Biochemist: The target is a bacterial 4Fe-4S ferredoxin: MAEKLWEGIPRSEIPWYPTINLDLCNGCQSCIDTCPGDVYDWDEALGHPIVARPENCVVYCMGCAKGCPEEAITFPNKDEIVALVKQLRVKYAVS

The starting minibinder is: SKRMLRKIIKHKKDRFDDFKEDVDKKEKEKGSSSKIREARRLLKKLLSMVDELERKDLSEEELEERLDEIEREERILVRLIEDILN

Predicted structure:
């Protein structure tokens, strides 16, 4: 498959995507409804979302977590992701 | 489609509000700086632009044109936020 890029960086090298605590999730599907990147599928058998396309997640977006009524969704530490992105910008920034 | 564009506008508003929280937190920790002041100016501009788009009944072409403008400014903001945070 073709490599997805985010601002010239392979998206696969940026670990920014949601994690769902299934013990807290109530199955309301608001995360699926709000996501602009089509990150989620729905597990019909178990009644919860699946993070099916984590690399579709918009880097630094936390909208699904902020809208989750059970606070079941978490993201990595933003400061740590910024530090990584800065390193990757040097690695991939060529004129 | 207009419906997809409105969803993107809502997403932009939420994203900019979240960046404002990041700036607020860092300013509380370390005080103001020129990058923080620049980021706040840009956030005020971008939030105003998004707010206007949510209120106005614009054509699909007009929405796309305004979103392109917002996205150009957003790229500048993202770099400022990265510098402020790290």
């Amino acid at each position: 498959m073709a490599e997805k890029l985010w601002e010239g960086i392979p998206r696969s090298e940026i670990p920014w995507y949601p994690t769902i605590n299934l013990d807290l999730c109530n199955g309301c599907q608001s995360c699926i409804d709000t996501c602009p990147g089509d990150v989620y599928d729905w597990d019909e058998a178990l009644g919860h979302p699946i993070v099916a396309r984590p690399e579709n997640c918009v880097v630094y977006c936390m909208g699904c977590a902020k809208g989750c009524p059970e606070e079941a969704i978490t993201f990595p530490n933003k400061d740590e992701i910024v530090a990584l992105v800065k390193q990757l910008r040097v690695k991939y920034a060529v004129s | 489609s207009k419906r997809m564009l409105r969803k993107i506008i809502k997403h932009k508003k939420d994203r900019f509000d979240d960046f404002k929280e990041d700036v607020d937190k860092k300013e509380k920790e370390k005080g103001s700086s020129s990058k923080i002041r620049e980021a706040r100016r840009l956030l005020k501009k971008l939030l105003s632009m998004v707010d206007e788009l949510e209120r106005k009944d614009l054509s699909e072409e007009e929405l796309e044109e305004r979103l392109d403008e917002i996205e150009r400014e957003e790229r500048i903001l993202v770099r400022l936020i990265e510098d402020i945070l790290n």

Structural biologist: Every structure and outcome here is a computed prediction, not a laboratory measurement.

Biochemist: What does H11→Q, in the binder's first helix, do?

Structural biologist: Predicted affinity is much higher. Histidine rests against the target's P36 and C61, and glutamine keeps both while reaching V58. Binder M4, K7 and I8 also settle against P36, although salt bridges to target K66 and K78 are lost. In this sequence, the flexible amide may help the helix fit the target's loops. The swap is carried forward.

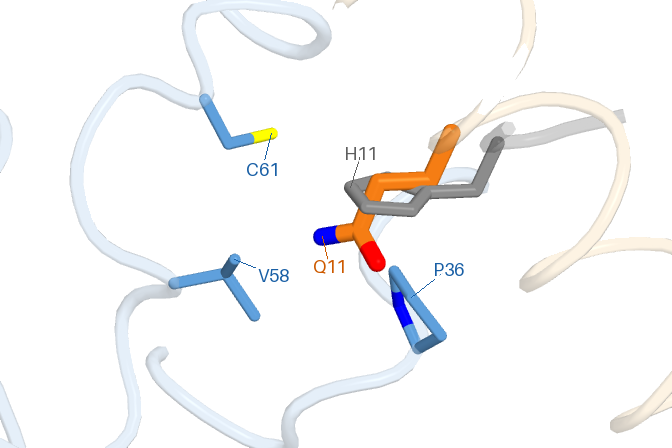
H11→Q beside target P36, V58 and C61, with the old side chain gray, the new one orange and target residues blue. In every panel, a dashed line is a polar contact in that particular model; the text counts only contacts that most of the models share.

Biochemist: How about R15→Y + K30→R, in the same helix?

Structural biologist: The pair gives higher predicted affinity. Like arginine, tyrosine lies against target V58, Y60 and C61 and hydrogen-bonds to the backbone of V59. Position 30 has no lasting contact either way. A rigid ring may suit that loop, but the contacts don't explain the gain, and neither swap can be credited alone. Both join Q11 in the best design so far.

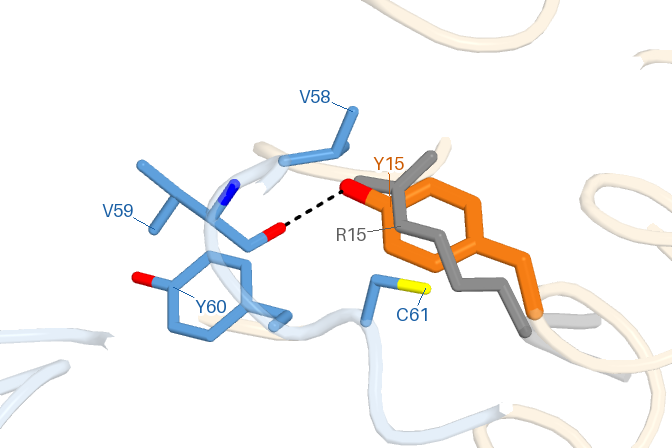
R15→Y with target V58, V59, Y60 and C61.

Biochemist: What if Q11→H restores the histidine?

Structural biologist: Predicted affinity is about the same, so Q11 stays. Histidine retains target P36 and C61 and adds V58. Binder M4 and I8 leave P36, while K7 gains contacts with target T34 and C35. Glutamine's earlier advantage seems to depend on the surrounding sequence.

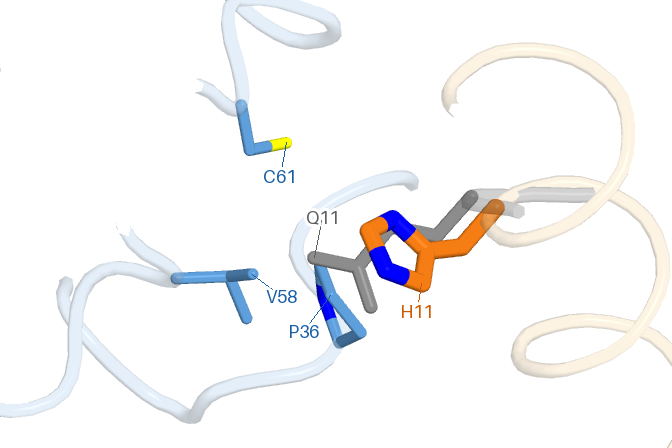
Q11→H with target P36, V58 and C61.

Biochemist: And K7→L + L85→A, near opposite ends of the binder?

Structural biologist: That design has much lower predicted affinity. Leucine touches target P36 but cannot make lysine's hydrogen bond to the D33 backbone. In the third helix, position 85 trades target K78 for V82, and binder D83 loses its salt bridge to target K86. The lost polar contacts or the smaller side chain could be responsible.

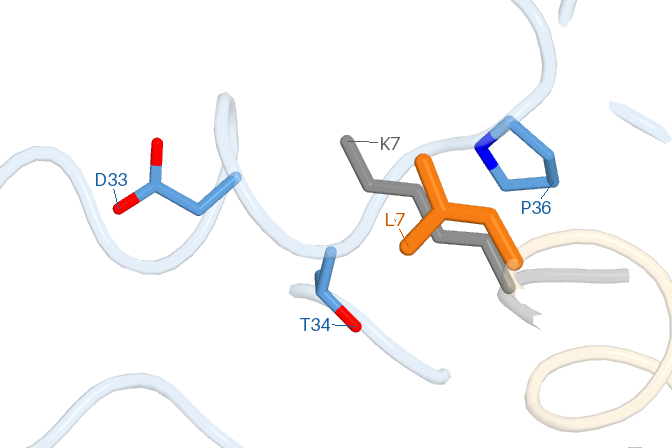
K7→L with target D33, T34 and P36.

Biochemist: What comes of D18→Q + N86→E, in the first helix and at the tail?

Structural biologist: There is little change in predicted affinity. Position 18 gives up its salt bridge with target K66 and touches M62. Binder D14 pairs with K66 instead, and E86 adds a salt bridge to target K86, which may compensate. Neither swap is kept.

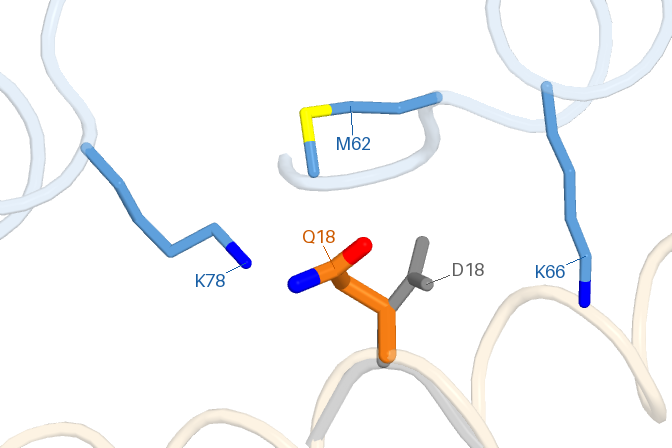
D18→Q with target M62, K66 and K78.

Biochemist: How does Q11→M + L85→K fare?

Structural biologist: Predicted affinity is far lower. Methionine keeps glutamine's partners and adds target V58, while lysine forms a salt bridge with target D79. However, binder V78 and E82 no longer nestle against target Y60, and binder I8 leaves P36. The new contacts may come at the expense of the wider fit.

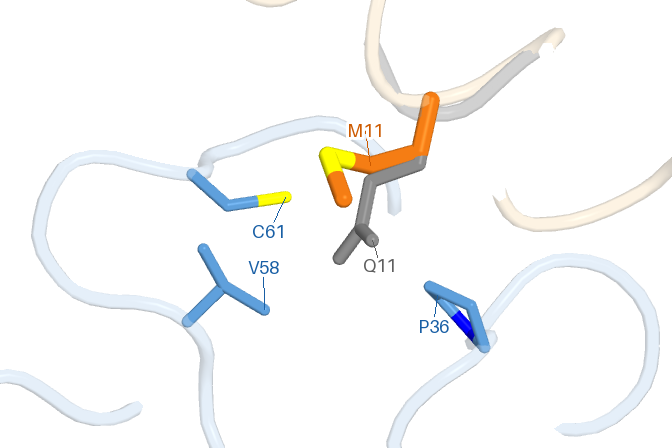
Q11→M with target P36, V58 and C61.

Biochemist: What about E82→W + D83→E, in the third helix?

Structural biologist: It comes out much lower in predicted affinity, and the binder sits differently. Binder E82 normally hydrogen-bonds to target Y60 and pairs with R89, while binder D83 pairs with target K86. Tryptophan touches target W6, E7, V59, Y60 and V85, but those polar links disappear, and E83 finds no stable partner. Added bulk seems a poor substitute for well-placed charges.

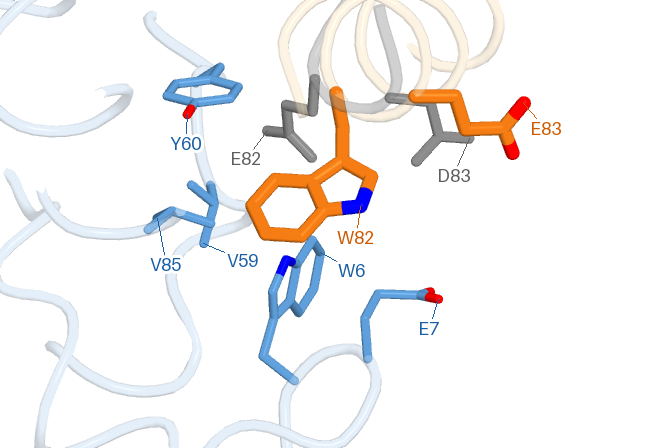
E82→W + D83→E with target W6, E7, V59, Y60 and V85, the old binder overlaid on the new pose.

Biochemist: And D18→W + R79→E, in the first and third helices?

Structural biologist: Predicted affinity holds roughly level, so neither is kept. Tryptophan lies across target C61, M62, G63 and K66, and binder D14 again takes over the K66 salt bridge. Position 79 loses its pairing with target E7 but no longer puts a positive charge beside target R89. These changes may offset one another.

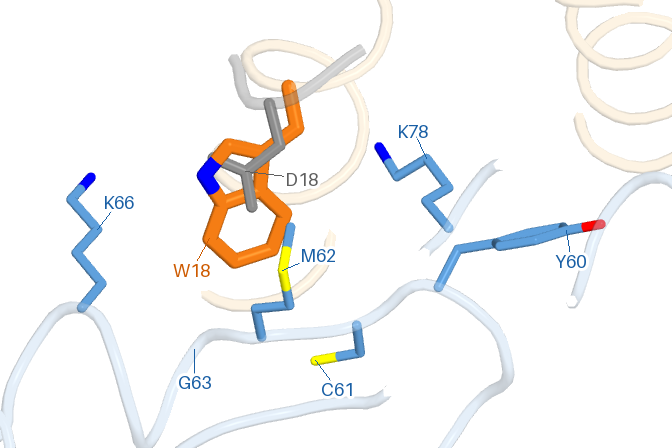
D18→W with target Y60, C61, M62, G63, K66 and K78.

Biochemist: What happens with D18→L + D83→L?

Structural biologist: The result is much lower predicted affinity. The aspartates' salt bridges to target K66 and K86 vanish, as does the one from binder R79 to target E7. L18 has no consistent partner, and L83 meets target P36, in another part of the site. Removing both acids probably weakens the charge matching that positions the binder.

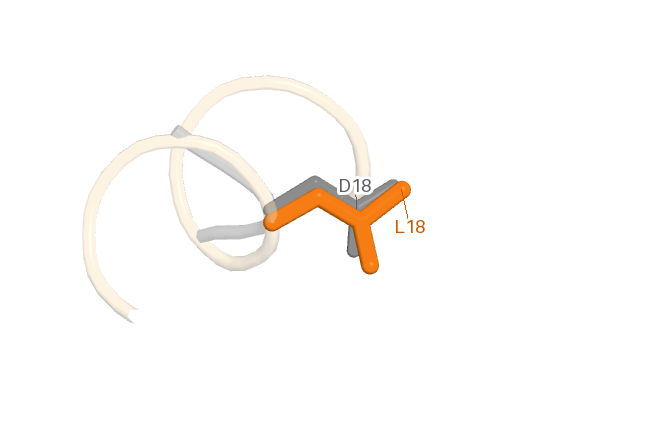
D18→L, with the old binder overlaid on the new pose and no target residue near enough to draw.

Biochemist: How about I8→N in the first helix, as I8→N + L85→K?

Structural biologist: Predicted affinity is lower. Isoleucine rests on target P36, whereas asparagine only grazes it, and a polar amide plausibly suits that nonpolar ring less well. Binder K85 gains a salt bridge with target D79 and touches K78 and V82, so its contacts show no obvious penalty. Either swap could still be responsible.

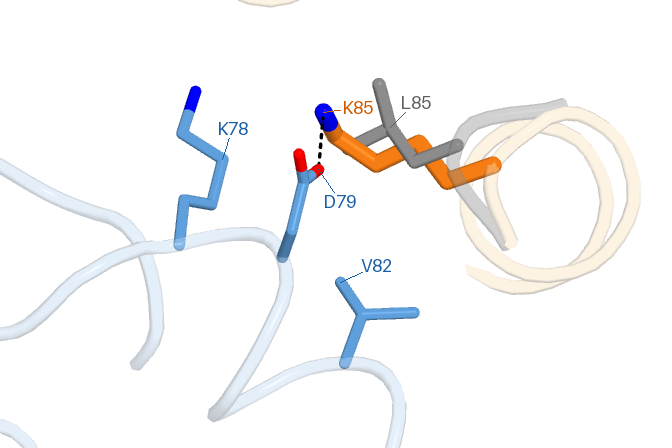
L85→K with target K78, D79 and V82.

Biochemist: What does E82→I do alone?

Structural biologist: It lowers predicted affinity. Isoleucine touches target W6, V85 and R89, but can neither hydrogen-bond to Y60 nor form a salt bridge with R89. Binder V78 also slips off Y60. This single swap suggests that glutamate's polar links are worth more here than the nonpolar contacts replacing them.

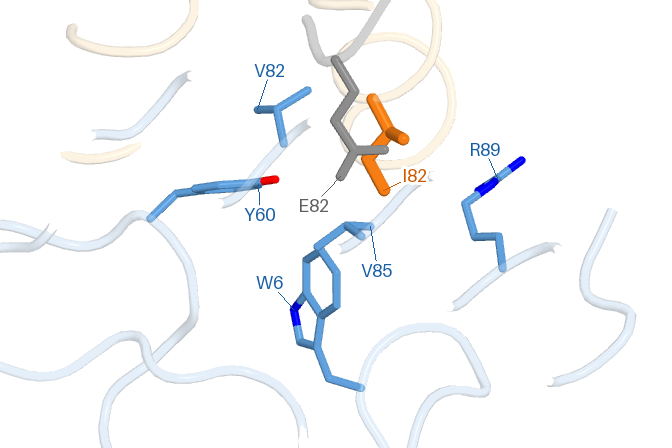
E82→I with target W6, Y60, V82, V85 and R89.

Biochemist: And Q11→L + E82→W?

Structural biologist: Predicted affinity is far lower, and the binder cannot be placed reliably. The swaps remove the glutamine beside target P36 and C61 and the glutamate linking Y60 and R89. Disturbing both helices may be too much, but there are no trustworthy new contacts to interpret.

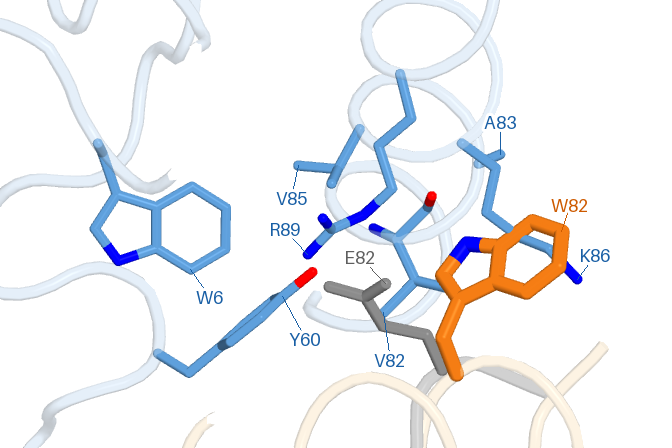
E82→W overlaid on the earlier design's pose, with target W6, Y60, V82, A83, V85, K86 and R89.

Biochemist: Where does R79→D leave things?

Structural biologist: At about the same predicted affinity. Arginine is attracted to target E7 and sits near the like charge of R89. Aspartate reverses this, pairing with R89 while lying near E7. Between opposite charges, either choice seems to bring a benefit and a cost. The best design so far keeps R79.

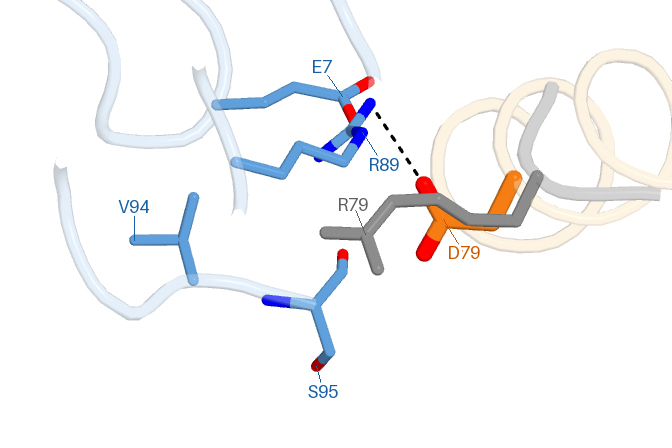
R79→D with target E7, R89, V94 and S95.

Biochemist: What about R79→K + E82→Q?

Structural biologist: This design is lower in predicted affinity and docks differently. Lysine holds none of arginine's contacts with target E7, R89 and S95. Glutamine leaves target Y60 and R89 for W6 and V59, hydrogen-bonding to the V59 backbone. That fits a need for negative charge at binder position 82, though the swaps aren't separated.

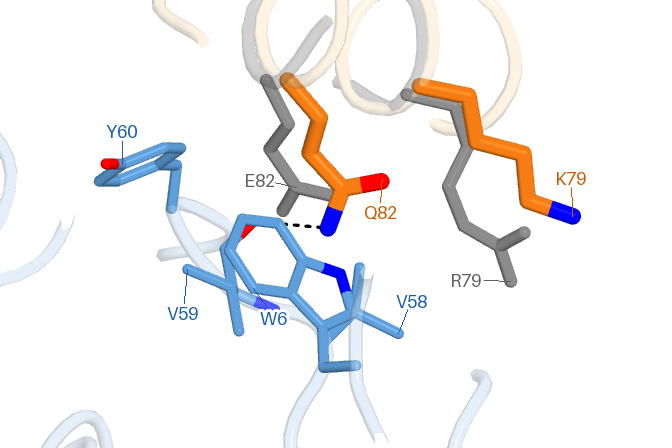
R79→K + E82→Q with target W6, V58, V59 and Y60, the old binder overlaid on the new pose.

Biochemist: How does D18→W + L85→K turn out?

Structural biologist: Predicted affinity ends up much lower. Tryptophan touches target M62 and K66, and binder E21 takes over the K66 salt bridge. K85 loses leucine's contact with target K78, and binder M4 and I8 come off P36. Since W18 is tolerated alongside E79, suspicion falls on K85 or on the combination.

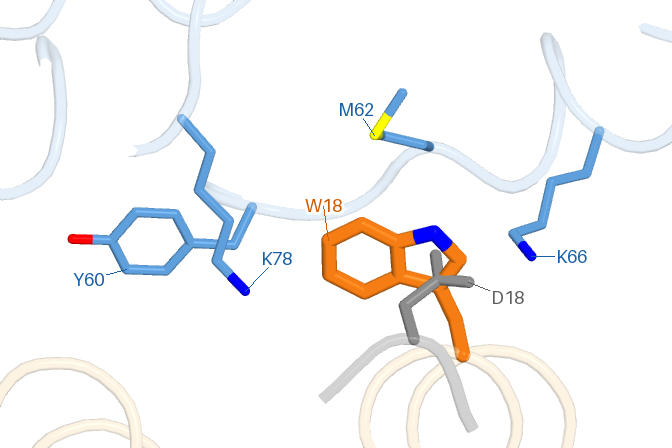
D18→W with target Y60, M62, K66 and K78.

Biochemist: And F19→W, in the first helix?

Structural biologist: The swap gives lower predicted affinity. Tryptophan keeps phenylalanine's contact with target Y60 and reaches K78. But binder Y15, one helical turn away, loses target V58 and its hydrogen bond to V59, and binder R79 loses its salt bridge to E7. The larger ring may nudge its neighbor out of place.

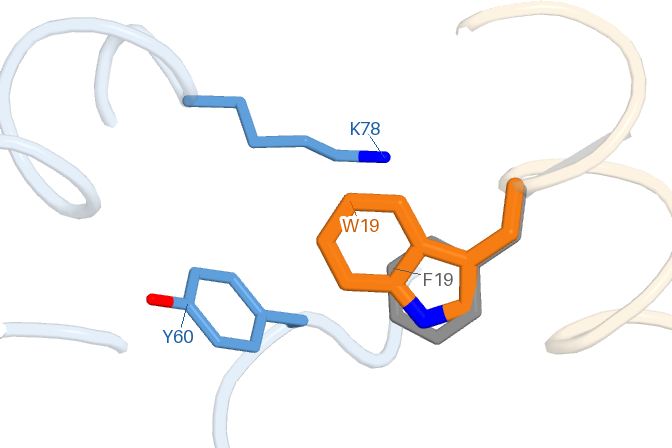
F19→W with target Y60 and K78.

Biochemist: What follows from Y15→G + E82→V?

Structural biologist: Much lower predicted affinity, with no dependable binding arrangement. Glycine removes the ring lying along target V58, Y60 and C61 and may loosen the helix. Valine cannot make glutamate's polar links to target Y60 and R89. Both are plausible causes, inferred from the old contacts alone.

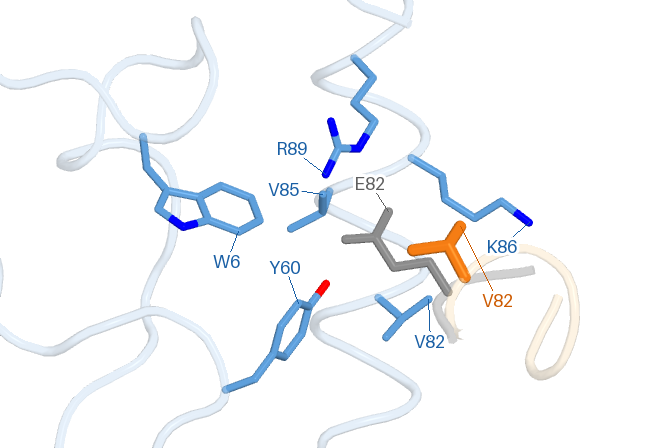
E82→V overlaid on the earlier design's pose, with target W6, Y60, V82, V85, K86 and R89.

Biochemist: How about Q11→S + E82→I?

Structural biologist: Predicted affinity is much lower. The short serine only brushes target P36 and C61, where glutamine sits snugly. Isoleucine touches target W6, E7 and R89 without glutamate's polar links, and binder K7 loses its hydrogen bond to target D33. The drop exceeds that of E82→I alone, suggesting that reach matters at position 11.

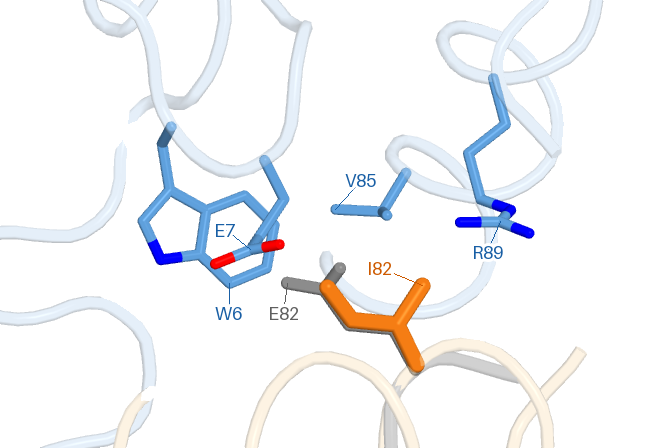
E82→I with target W6, E7, V85 and R89, the old binder overlaid on the new pose.

Biochemist: Which design is best overall?

Structural biologist: The one carrying H11→Q + R15→Y + K30→R, with much higher predicted affinity than the start and a confidently modelled interface. Its sequence is: SKRMLRKIIKQKKDYFDDFKEDVDKKEKERGSSSKIREARRLLKKLLSMVDELERKDLSEEELEERLDEIEREERILVRLIEDILN

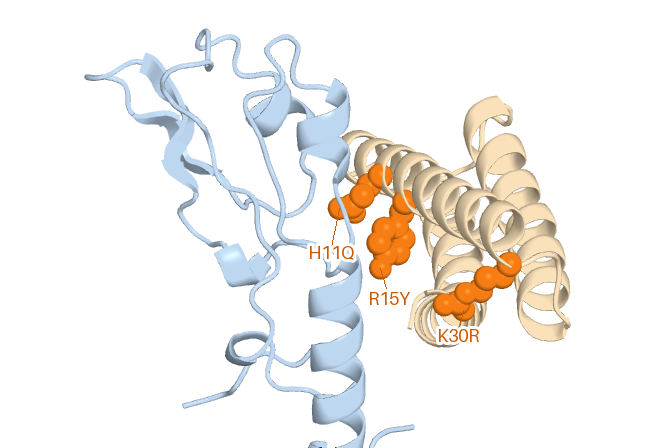
The final complex, with the target pale blue, the binder pale orange and side chains that differ from the start as orange spheres.

Biochemist: So what does this target want from a binder?

Structural biologist: The predictions favor two helices meeting around target Y60. On the first, binder M4 and I8 cover target P36, and K7 donates a hydrogen bond to the target backbone. Position 11 suits glutamine, or histidine in the final sequence. Y15 combines ring contacts with a hydrogen bond to target V59, and position 19 prefers phenylalanine to tryptophan.

On the third helix, the clearest preference is glutamate at 82, linking target Y60 and R89. Paired swaps also support keeping leucine at 85 and acids facing target K66 and K86. Position 79 accepts arginine or an acid, and 18 tolerates change in designs where binder D14 pairs with K66.

The predictions argue against uncharged residues at 82, a very short side chain at 11, lysine at 85, and replacing both D18 and D83 with leucine. They favor preserving the fit and polar links around the target's loops over simply adding contacts.